Student: The target is a nucleotidyltransferase domain-containing protein: MPDDILSTIKNTILDAASKKNVSIEKIILFGSRARGDYTHKSDWDVVIITTTPLKKPLFWDLYIEIKRELTKNKIPADIIIIPKSIFEKKKRVVGNVAYYANKEGKIIWRKSSKRSKDGLKKQKMTY

The starting minibinder is: GISKEEFDKRLKKKFLELKKEYGIDFRGLYLNFALMIEDGELTEKEADEIYEEFVEVFPKLVQ

A model of the two together, with the target as the first chain:
Amino acid sequence: MPDDILSTIKNTILDAASKKNVSIEKIILFGSRARGDYTHKSDWDVVIITTTPLKKPLFWDLYIEIKRELTKNKIPADIIIIPKSIFEKKKRVVGNVAYYANKEGKIIWRKSSKRSKDGLKKQKMTY
Amino acid sequence: GISKEEFDKRLKKKFLELKKEYGIDFRGLYLNFALMIEDGELTEKEADEIYEEFVEVFPKLVQ
Repeated sequence: MPDDILSTIKNTILDAASKKNVSIEKIILFGSRARGDYTHKSDWDVVIITTTPLKKPLFWDLYIEIKRELTKNKIPADIIIIPKSIFEKKKRVVGNVAYYANKEGKIIWRKSSKRSKDGLKKQKMTY
Repeated sequence: GISKEEFDKRLKKKFLELKKEYGIDFRGLYLNFALMIEDGELTEKEADEIYEEFVEVFPKLVQ
């Protein structure tokens, strides 16, 4: 079932980010897998939102590690890593990847907030 | 600097080569760079430099 694949995607991203001391704000599945109109050959479209911008060497190291690990697990994923500042700026711009992630995406992981996340209950937190 | 169109051509050509060689699709990376260039976080010159580093480093990382 897709939940096992989603857990693998999530854990791969979080593990790689943790090793490199990169703070992740949230991970969003979008595209056909989020809309429900996918085939078994469809890619997994994933936006990874970092808390702050990454310097280019760190971005590179993170991107390649995630892509390599997902490829080893035979998960065909389109990975996009952007900072929160860009996501917030572009999420309402029609035609932008951030717009589609915001409009139709499903949050598969979000960084906890001490005040808001513990009290909401409606958010699906998976790890 | 190179133009956005020339950057796109180089990137697409190289990603097709890598997809054929390693079976890895880099469409997401192309979209990532397009967003960074559009927002001003990455100049086209910086993107070209990262592309050249990627070409040199990536085969070693997947072995």

Tutor: Every structure here, and every gain, loss or tie, is computed rather than measured.

Student: In a binder loop, Ile24 rests against target Thr71, while Asp25 sits near target Asp43 and Asp78 and forms a backbone hydrogen bond with Lys67. Does Ile24Thr + Asp25Glu make the binder less effective?

Tutor: No, it is predicted to be about equally effective, though its placement is uncertain. Glutamate keeps the negative charge, so any repulsion probably remains. The starting design stays the current lead.

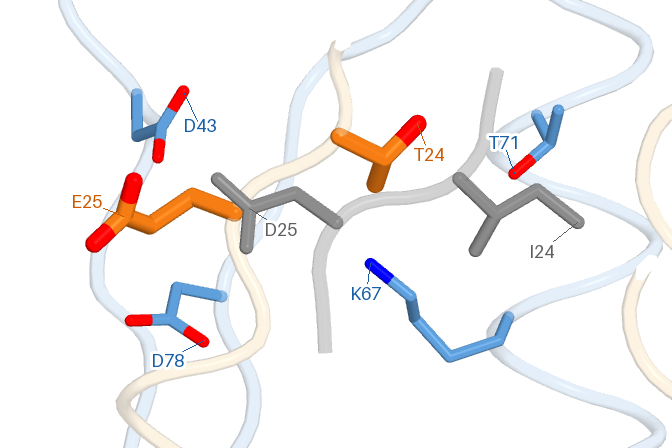
Ile24Thr + Asp25Glu, with old side chains gray, new ones orange, and target Asp43, Lys67, Thr71 and Asp78 blue. Dashes in these pictures mark polar contacts in a single prediction; the text follows the consensus of the predictions, so the two can differ.

Student: Leu29, in the binder's second helix, lies against target Phe59, Trp60 and Tyr63. Might Leu29Phe bind more poorly?

Tutor: Yes, poorer binding is expected. No reliable arrangement emerges, but a rigid ring may fit this aromatic patch less well than leucine.

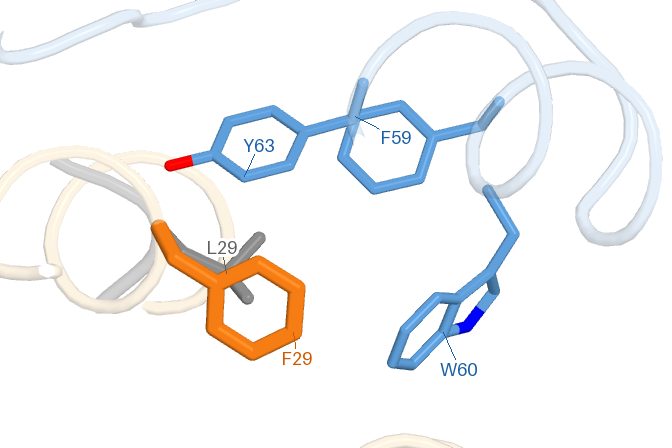
Leu29Phe beside target Phe59, Trp60 and Tyr63.

Student: Binder Arg27 forms salt bridges with target Asp45 and Asp78, and binder Phe33 grazes target Phe59 and Trp60. Judge Arg27Lys + Phe33Glu: does binding drop?

Tutor: Yes, predicted binding drops, with no dependable structure. A carboxylate beside aromatic rings could be costly, but this mutant cannot separate the edits.

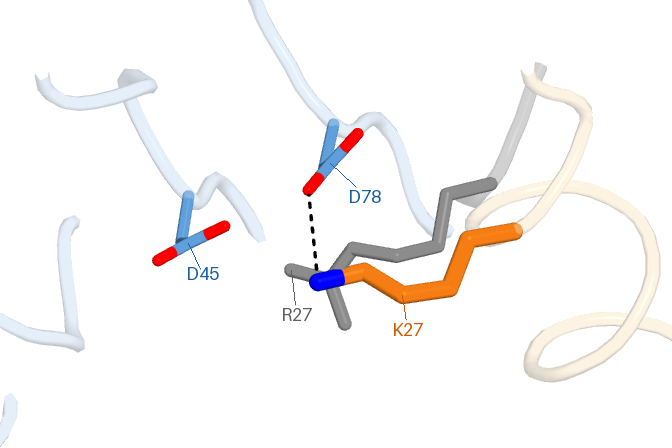
Arg27Lys beside target Asp45 and Asp78.

Student: Binder Asn32 touches target Phe59, Ile80 and Ile81, hydrogen bonding to the Ile81 backbone. Does changing it along with Leu29, as Leu29Asp + Asn32Gln, enhance binding?

Tutor: No, it reduces computed binding. The new contacts are unclear; plausibly, aspartate loses leucine's hydrophobic packing and brings charge into the aromatic patch.

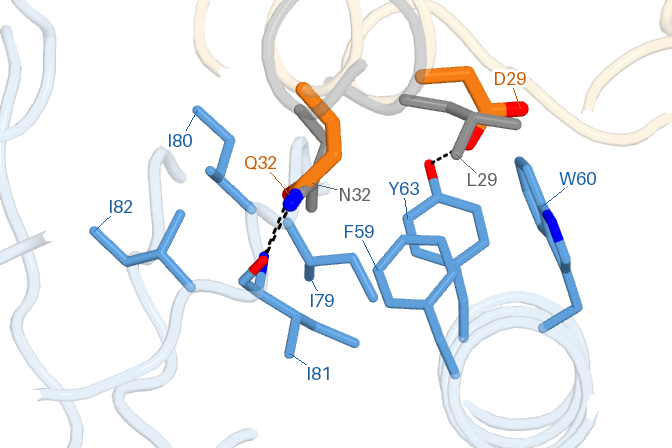
Leu29Asp + Asn32Gln near target Phe59, Trp60, Tyr63 and Ile81.

Student: Binder Leu31 leans on target Ile80. Does Leu31Phe + Asn32Gln make the binder less effective?

Tutor: No, more effective by prediction, and it becomes the current lead. Gln32 keeps the backbone bond and also reaches target Trp60 and Tyr63, while Phe31 only brushes Ile80. Salt bridges to target Lys89 and Lys90 disappear, and one to Asp43 appears. Glutamine's extra reach may help, though neither edit is tested alone.

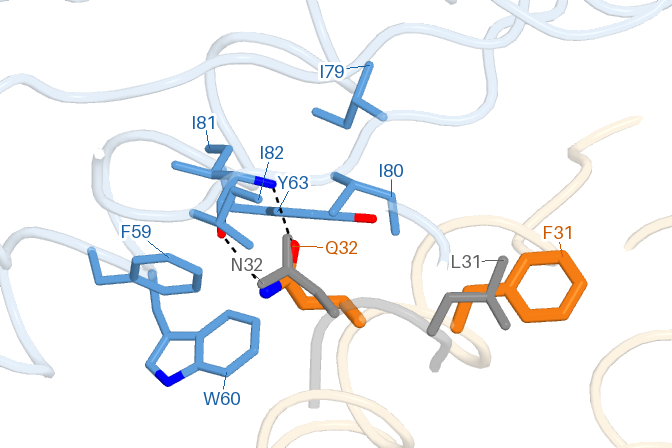
Leu31Phe + Asn32Gln near target Trp60, Tyr63, Ile80 and Ile81.

Student: Binder Arg27 now pairs with target Asp43, Asp45 and Asp78. Might Arg27Lys alone bind more poorly?

Tutor: No, expected binding is similar, so the current lead stands. Lysine still pairs with Asp43 and Asp78, suggesting that positive charge is enough. That also casts suspicion on Phe33Glu in the earlier mutant.

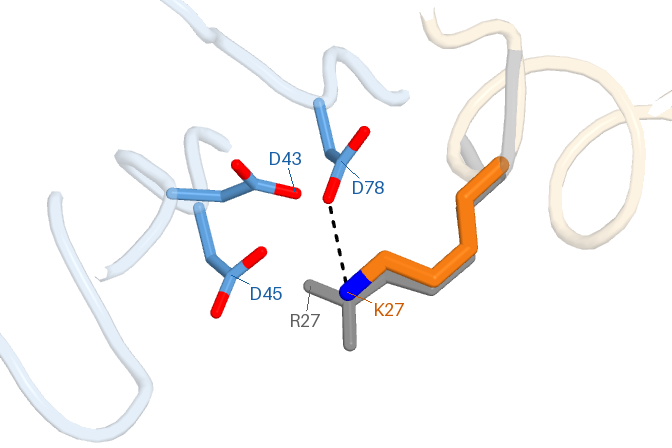
Arg27Lys among target Asp43, Asp45 and Asp78.

Student: Pro59, in the binder's third helix, has no lasting target contact. Judge Pro59Lys: does binding drop?

Tutor: No, predicted binding climbs, and the edit is kept. Lys59 makes no stable contact either, but binder Val57 gains target Ile64, and binder Leu61 gains target Thr71 and Lys72 as its neighbor Val62 loses contacts. Removing proline, which interrupts helical hydrogen bonding, may let this helix settle better.

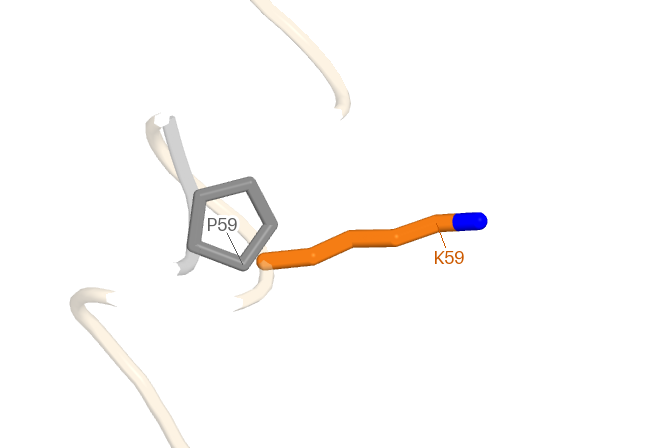
Pro59Lys, with no target residue close enough to draw.

Student: Binder Asp25 and Gly28 make backbone hydrogen bonds with target Lys67 and Asp78, respectively. Binder Glu46 pairs with target Lys56, and binder Ile50 touches target Trp60. Does Asp25Tyr + Gly28Lys + Glu46Tyr + Ile50Phe enhance binding?

Tutor: No, it greatly reduces predicted binding and leaves the placement unresolved. Lysine may not fit where glycine approaches the target, and tyrosine cannot keep Glu46's salt bridge, but the blame cannot be assigned.

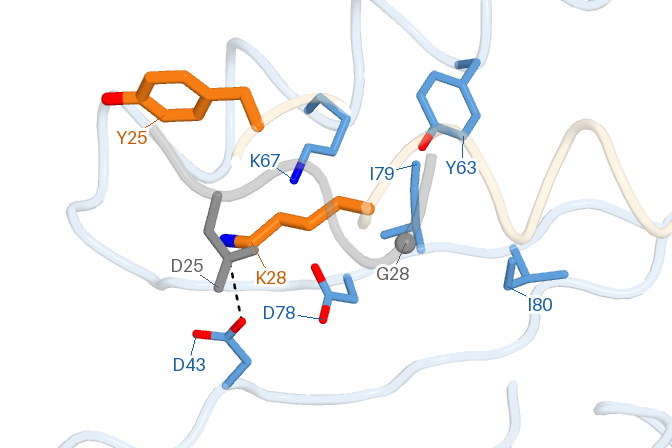
Asp25Tyr + Gly28Lys near target Asp43, Tyr63, Lys67 and Asp78.

Student: Binder Phe31 skims target Ile80, and binder Phe33 now rests on target Trp60. Does Phe31Leu + Phe33Val make the binder less effective?

Tutor: No, it is modelled as more effective and becomes the current lead. Restored Leu31 and binder Leu35 both settle against Ile80, Val33 only grazes Trp60, and binder Gly28 gains a backbone bond to target Tyr63. Smaller side chains may together let the helix seat more closely.

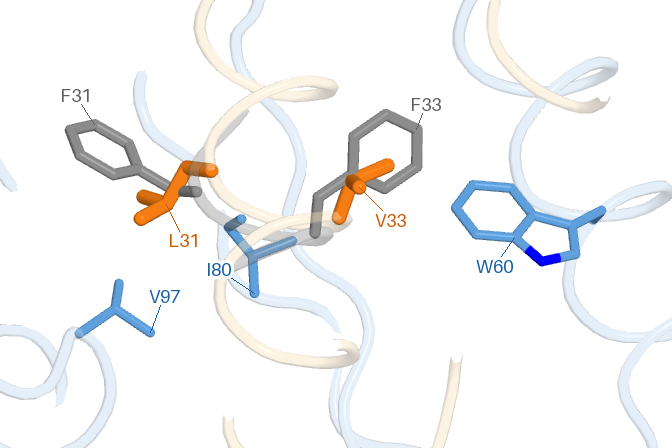
Phe31Leu + Phe33Val near target Trp60, Ile80 and Val97.

Student: Binder Arg27 pairs with target Asp45 and Asp78. Binder Leu35 meets target Ile80, Met36 meets target Phe59 and Trp60, and Phe58 meets target Lys67, Arg68 and Thr71. Might Arg27Asn + Leu35Glu + Met36Leu + Phe58Leu bind more poorly?

Tutor: Yes, far poorer binding is expected, with no trustworthy geometry. Removing a positive charge near aspartates and putting a negative one against isoleucine are both plausible causes.

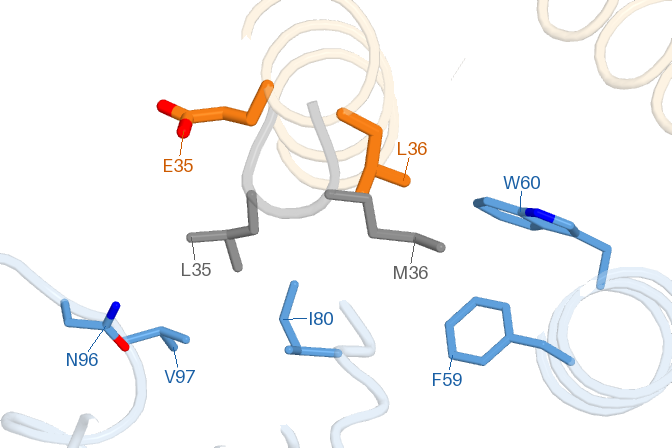
Leu35Glu + Met36Leu, laid onto the earlier design's pose, near target Phe59, Trp60 and Ile80.

Student: Binder Leu31 touches target Ile80, and binder Glu41 has a backbone bond with target Lys56. Binder Ile50 and Phe54 share target Trp60, with Phe54 also reaching target Tyr63 and Ile64. Judge Leu31Glu + Glu41Ser + Ile50Leu + Phe54Ile: does binding drop?

Tutor: Yes, computed binding drops steeply, and the contacts cannot be read reliably. Charge beside Ile80 and the loss of Phe54's broad ring might both undermine hydrophobic packing.

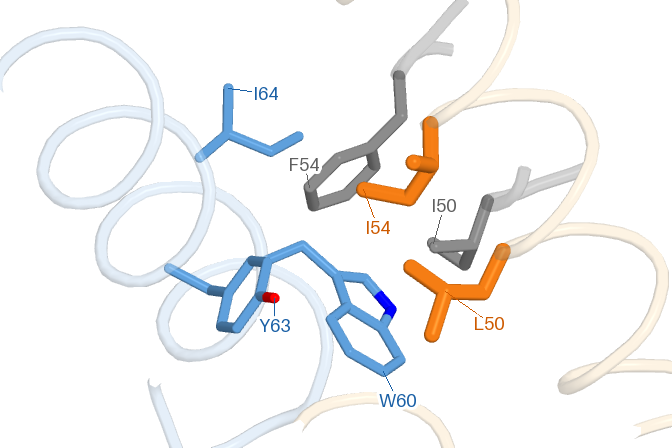
Ile50Leu + Phe54Ile beside target Trp60, Tyr63 and Ile64.

Student: Binder Ile24 and Phe58 both touch target Thr71, and Phe58 also lies along target Lys67 and Arg68. Does Ile24Lys + Phe58Tyr enhance binding?

Tutor: No, it sharply reduces predicted binding. Lys24 hardly reaches target Asp43 and Asp78, Tyr58 has no consistent contact, and binder Phe54 leaves target Trp60. Giving up both contacts with Thr71 may hurt here, but neither edit is isolated.

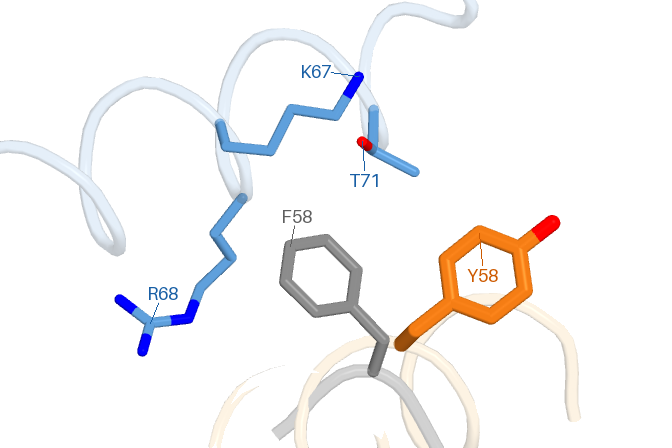
Phe58Tyr near target Lys67, Arg68 and Thr71.

Student: Binder Asp39, in a loop, pairs with target Lys90, while binder Phe15 and Gly40 have no regular target partners. Does Phe15Tyr + Asp39Glu + Gly40Leu + Phe58Tyr make the binder less effective?

Tutor: No, it is predicted to be more effective, and all four edits carry forward. Glu39 keeps the salt bridge and lies against target Ile86 and Lys90; the other new residues make no lasting contact. The binder shifts, its Phe26 meeting target Lys67, its Glu53 pairing with target Lys56, and its Asp25 leaving target Asp43. That repositioning may explain the gain, and Tyr58 is evidently tolerable in this setting.

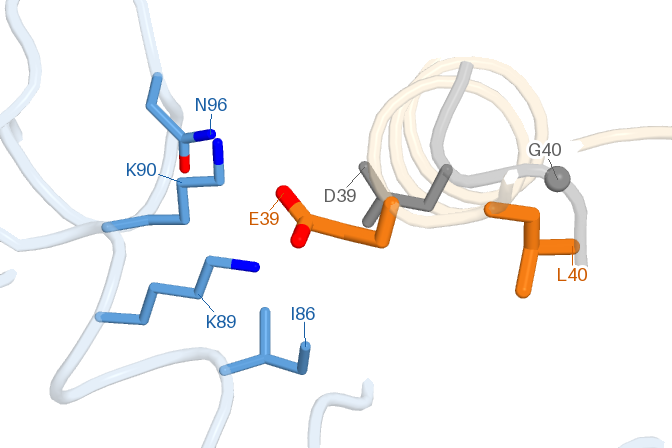
Asp39Glu + Gly40Leu near target Ile86, Lys89, Lys90 and Asn96.

Student: Binder Arg27 still pairs with target Asp45 and Asp78, and Glu39 with target Lys90, while binder Tyr51 has no steady target partner. Might Arg27Lys + Glu39Asp + Tyr51Ile bind more poorly?

Tutor: No, it is expected to bind better and becomes the current lead. Lys27 keeps only Asp78, Asp39 pairs with target Lys89 and Lys90, and binder Glu38 gains a hydrogen bond to target Asn96. These polar contacts may help, although Ile51 could also act indirectly.

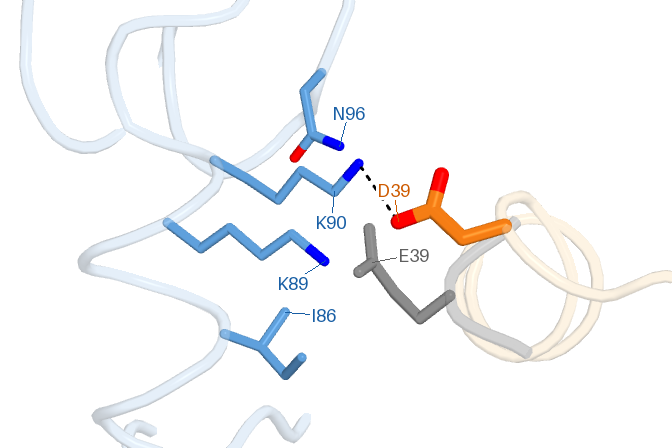
Glu39Asp near target Ile86, Lys89, Lys90 and Asn96.

Student: Binder Gly28 makes backbone bonds with target Tyr63 and Asp78, and binder Leu29 nestles against target Trp60 and Tyr63. Judge Gly28Leu + Leu29Tyr: does binding drop?

Tutor: Yes, predicted binding drops heavily, with no convincing placement. Both edits add bulk where the backbone meets the target, so crowding is likely.

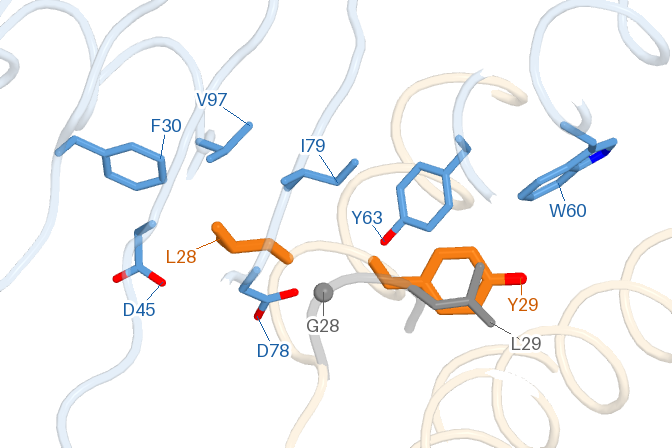
Gly28Leu + Leu29Tyr near target Trp60, Tyr63 and Asp78.

Student: Binder Val57 sits against target Trp60 and Ile64. Does Val57Gly enhance binding?

Tutor: No, it greatly reduces modelled binding. Gly57 scarcely reaches either residue, and binder Gln32 and Met36 also lose Trp60. Glycine probably leaves a hydrophobic gap and may loosen the helix.

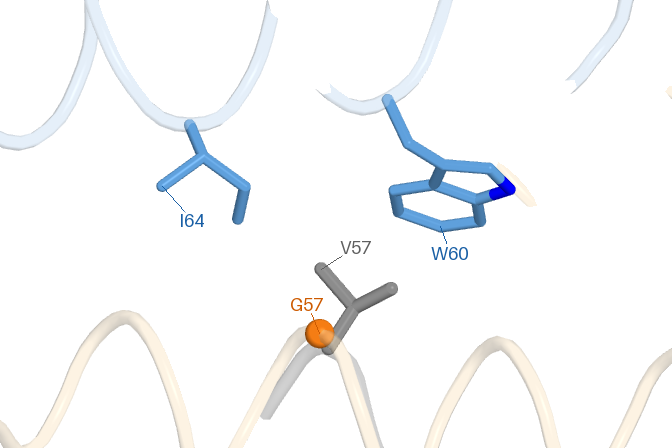
Val57Gly beside target Trp60 and Ile64.

Student: Binder Met36 covers target Phe59 and Trp60, while binder Lys60 touches target Ile64 and has a backbone bond with Arg68. Does Met36Leu + Lys60Tyr make the binder less effective?

Tutor: Yes, less effective by prediction. Both positions keep their partners, and Tyr60 adds packing against Arg68, so local contacts don't explain it. Elsewhere, binder Lys27 loses its salt bridge to target Asp78, which may contribute.

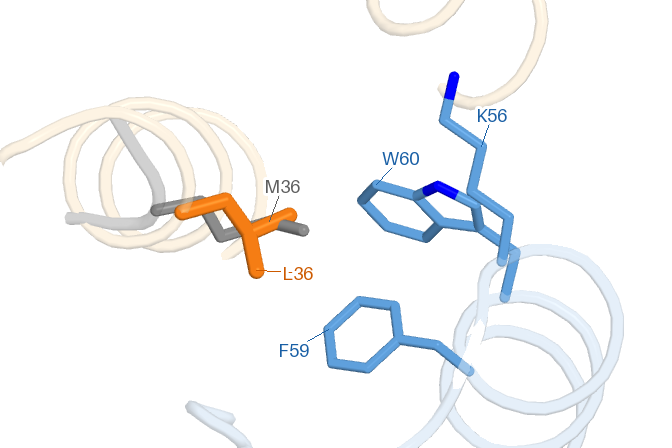
Met36Leu near target Lys56, Phe59 and Trp60.

Student: Binder Gly28 has those backbone bonds with target Tyr63 and Asp78. Might Gly28Ser bind more poorly?

Tutor: Yes, far poorer binding is expected. Serine hydrogen bonds to Tyr63 and touches Asp78, but glycine's backbone bonds go, as do binder Lys27's salt bridge and Phe26's contact with target Lys67. Even a small side chain seems too much here.

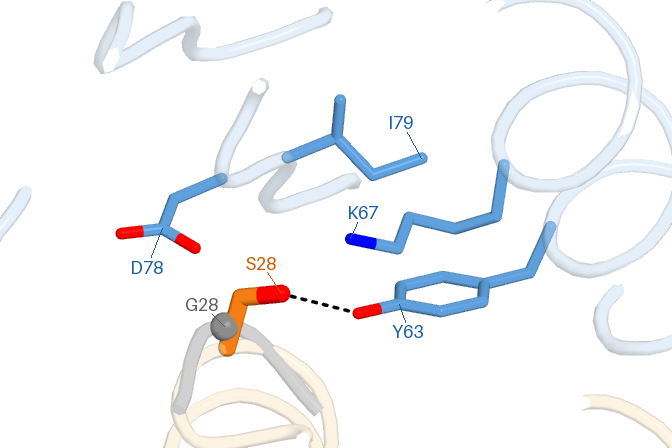
Gly28Ser near target Tyr63, Lys67, Asp78 and Ile79.

Student: Which design comes out best overall?

Tutor: The current lead, with a confidently modelled interface and far better predicted binding than the start. It carries Phe15Tyr + Arg27Lys + Asn32Gln + Phe33Val + Gly40Leu + Tyr51Ile + Phe58Tyr + Pro59Lys, giving: GISKEEFDKRLKKKYLELKKEYGIDFKGLYLQVALMIEDLELTEKEADEIIEEFVEVYKKLVQ

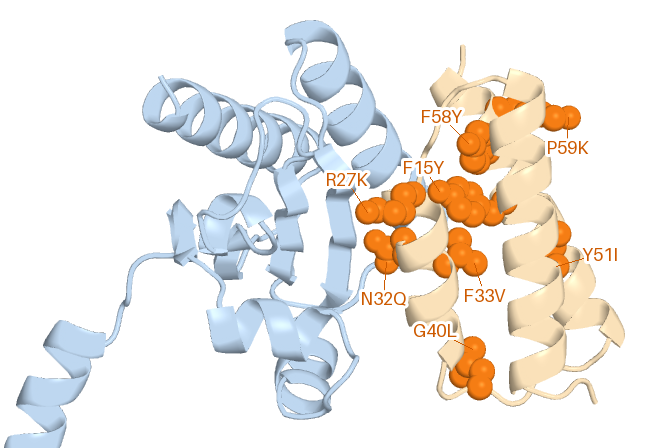
The whole final complex, with the target pale blue, the binder pale orange and side chains that differ from the start as orange spheres.

Student: What does this target want from a binder?

Tutor: The predictions favor two helices covering target Phe59, Trp60, Tyr63 and Ile64. On the binder's second helix, that means glycine at 28 for close backbone approach, leucine at 29, and nonpolar residues at 31, 33, 35 and 36. Glutamine at 32 can span the aromatic patch while bonding to the target's Ile81 backbone. On the third helix, they favor hydrophobic packing from Val57 and Leu61, and lysine over proline at 59.

Around this core, they favor complementary charges: lysine or arginine at binder position 27 facing target Asp78, and acidic residues at 38, 39 and 53 facing target Lys90, Lys89 and Lys56. They disfavor a side chain at 28, an aromatic ring at 29 and glycine at 57. Less certainly, since those edits come in combinations, they disfavor negative charge at 29, 31, 33 or 35.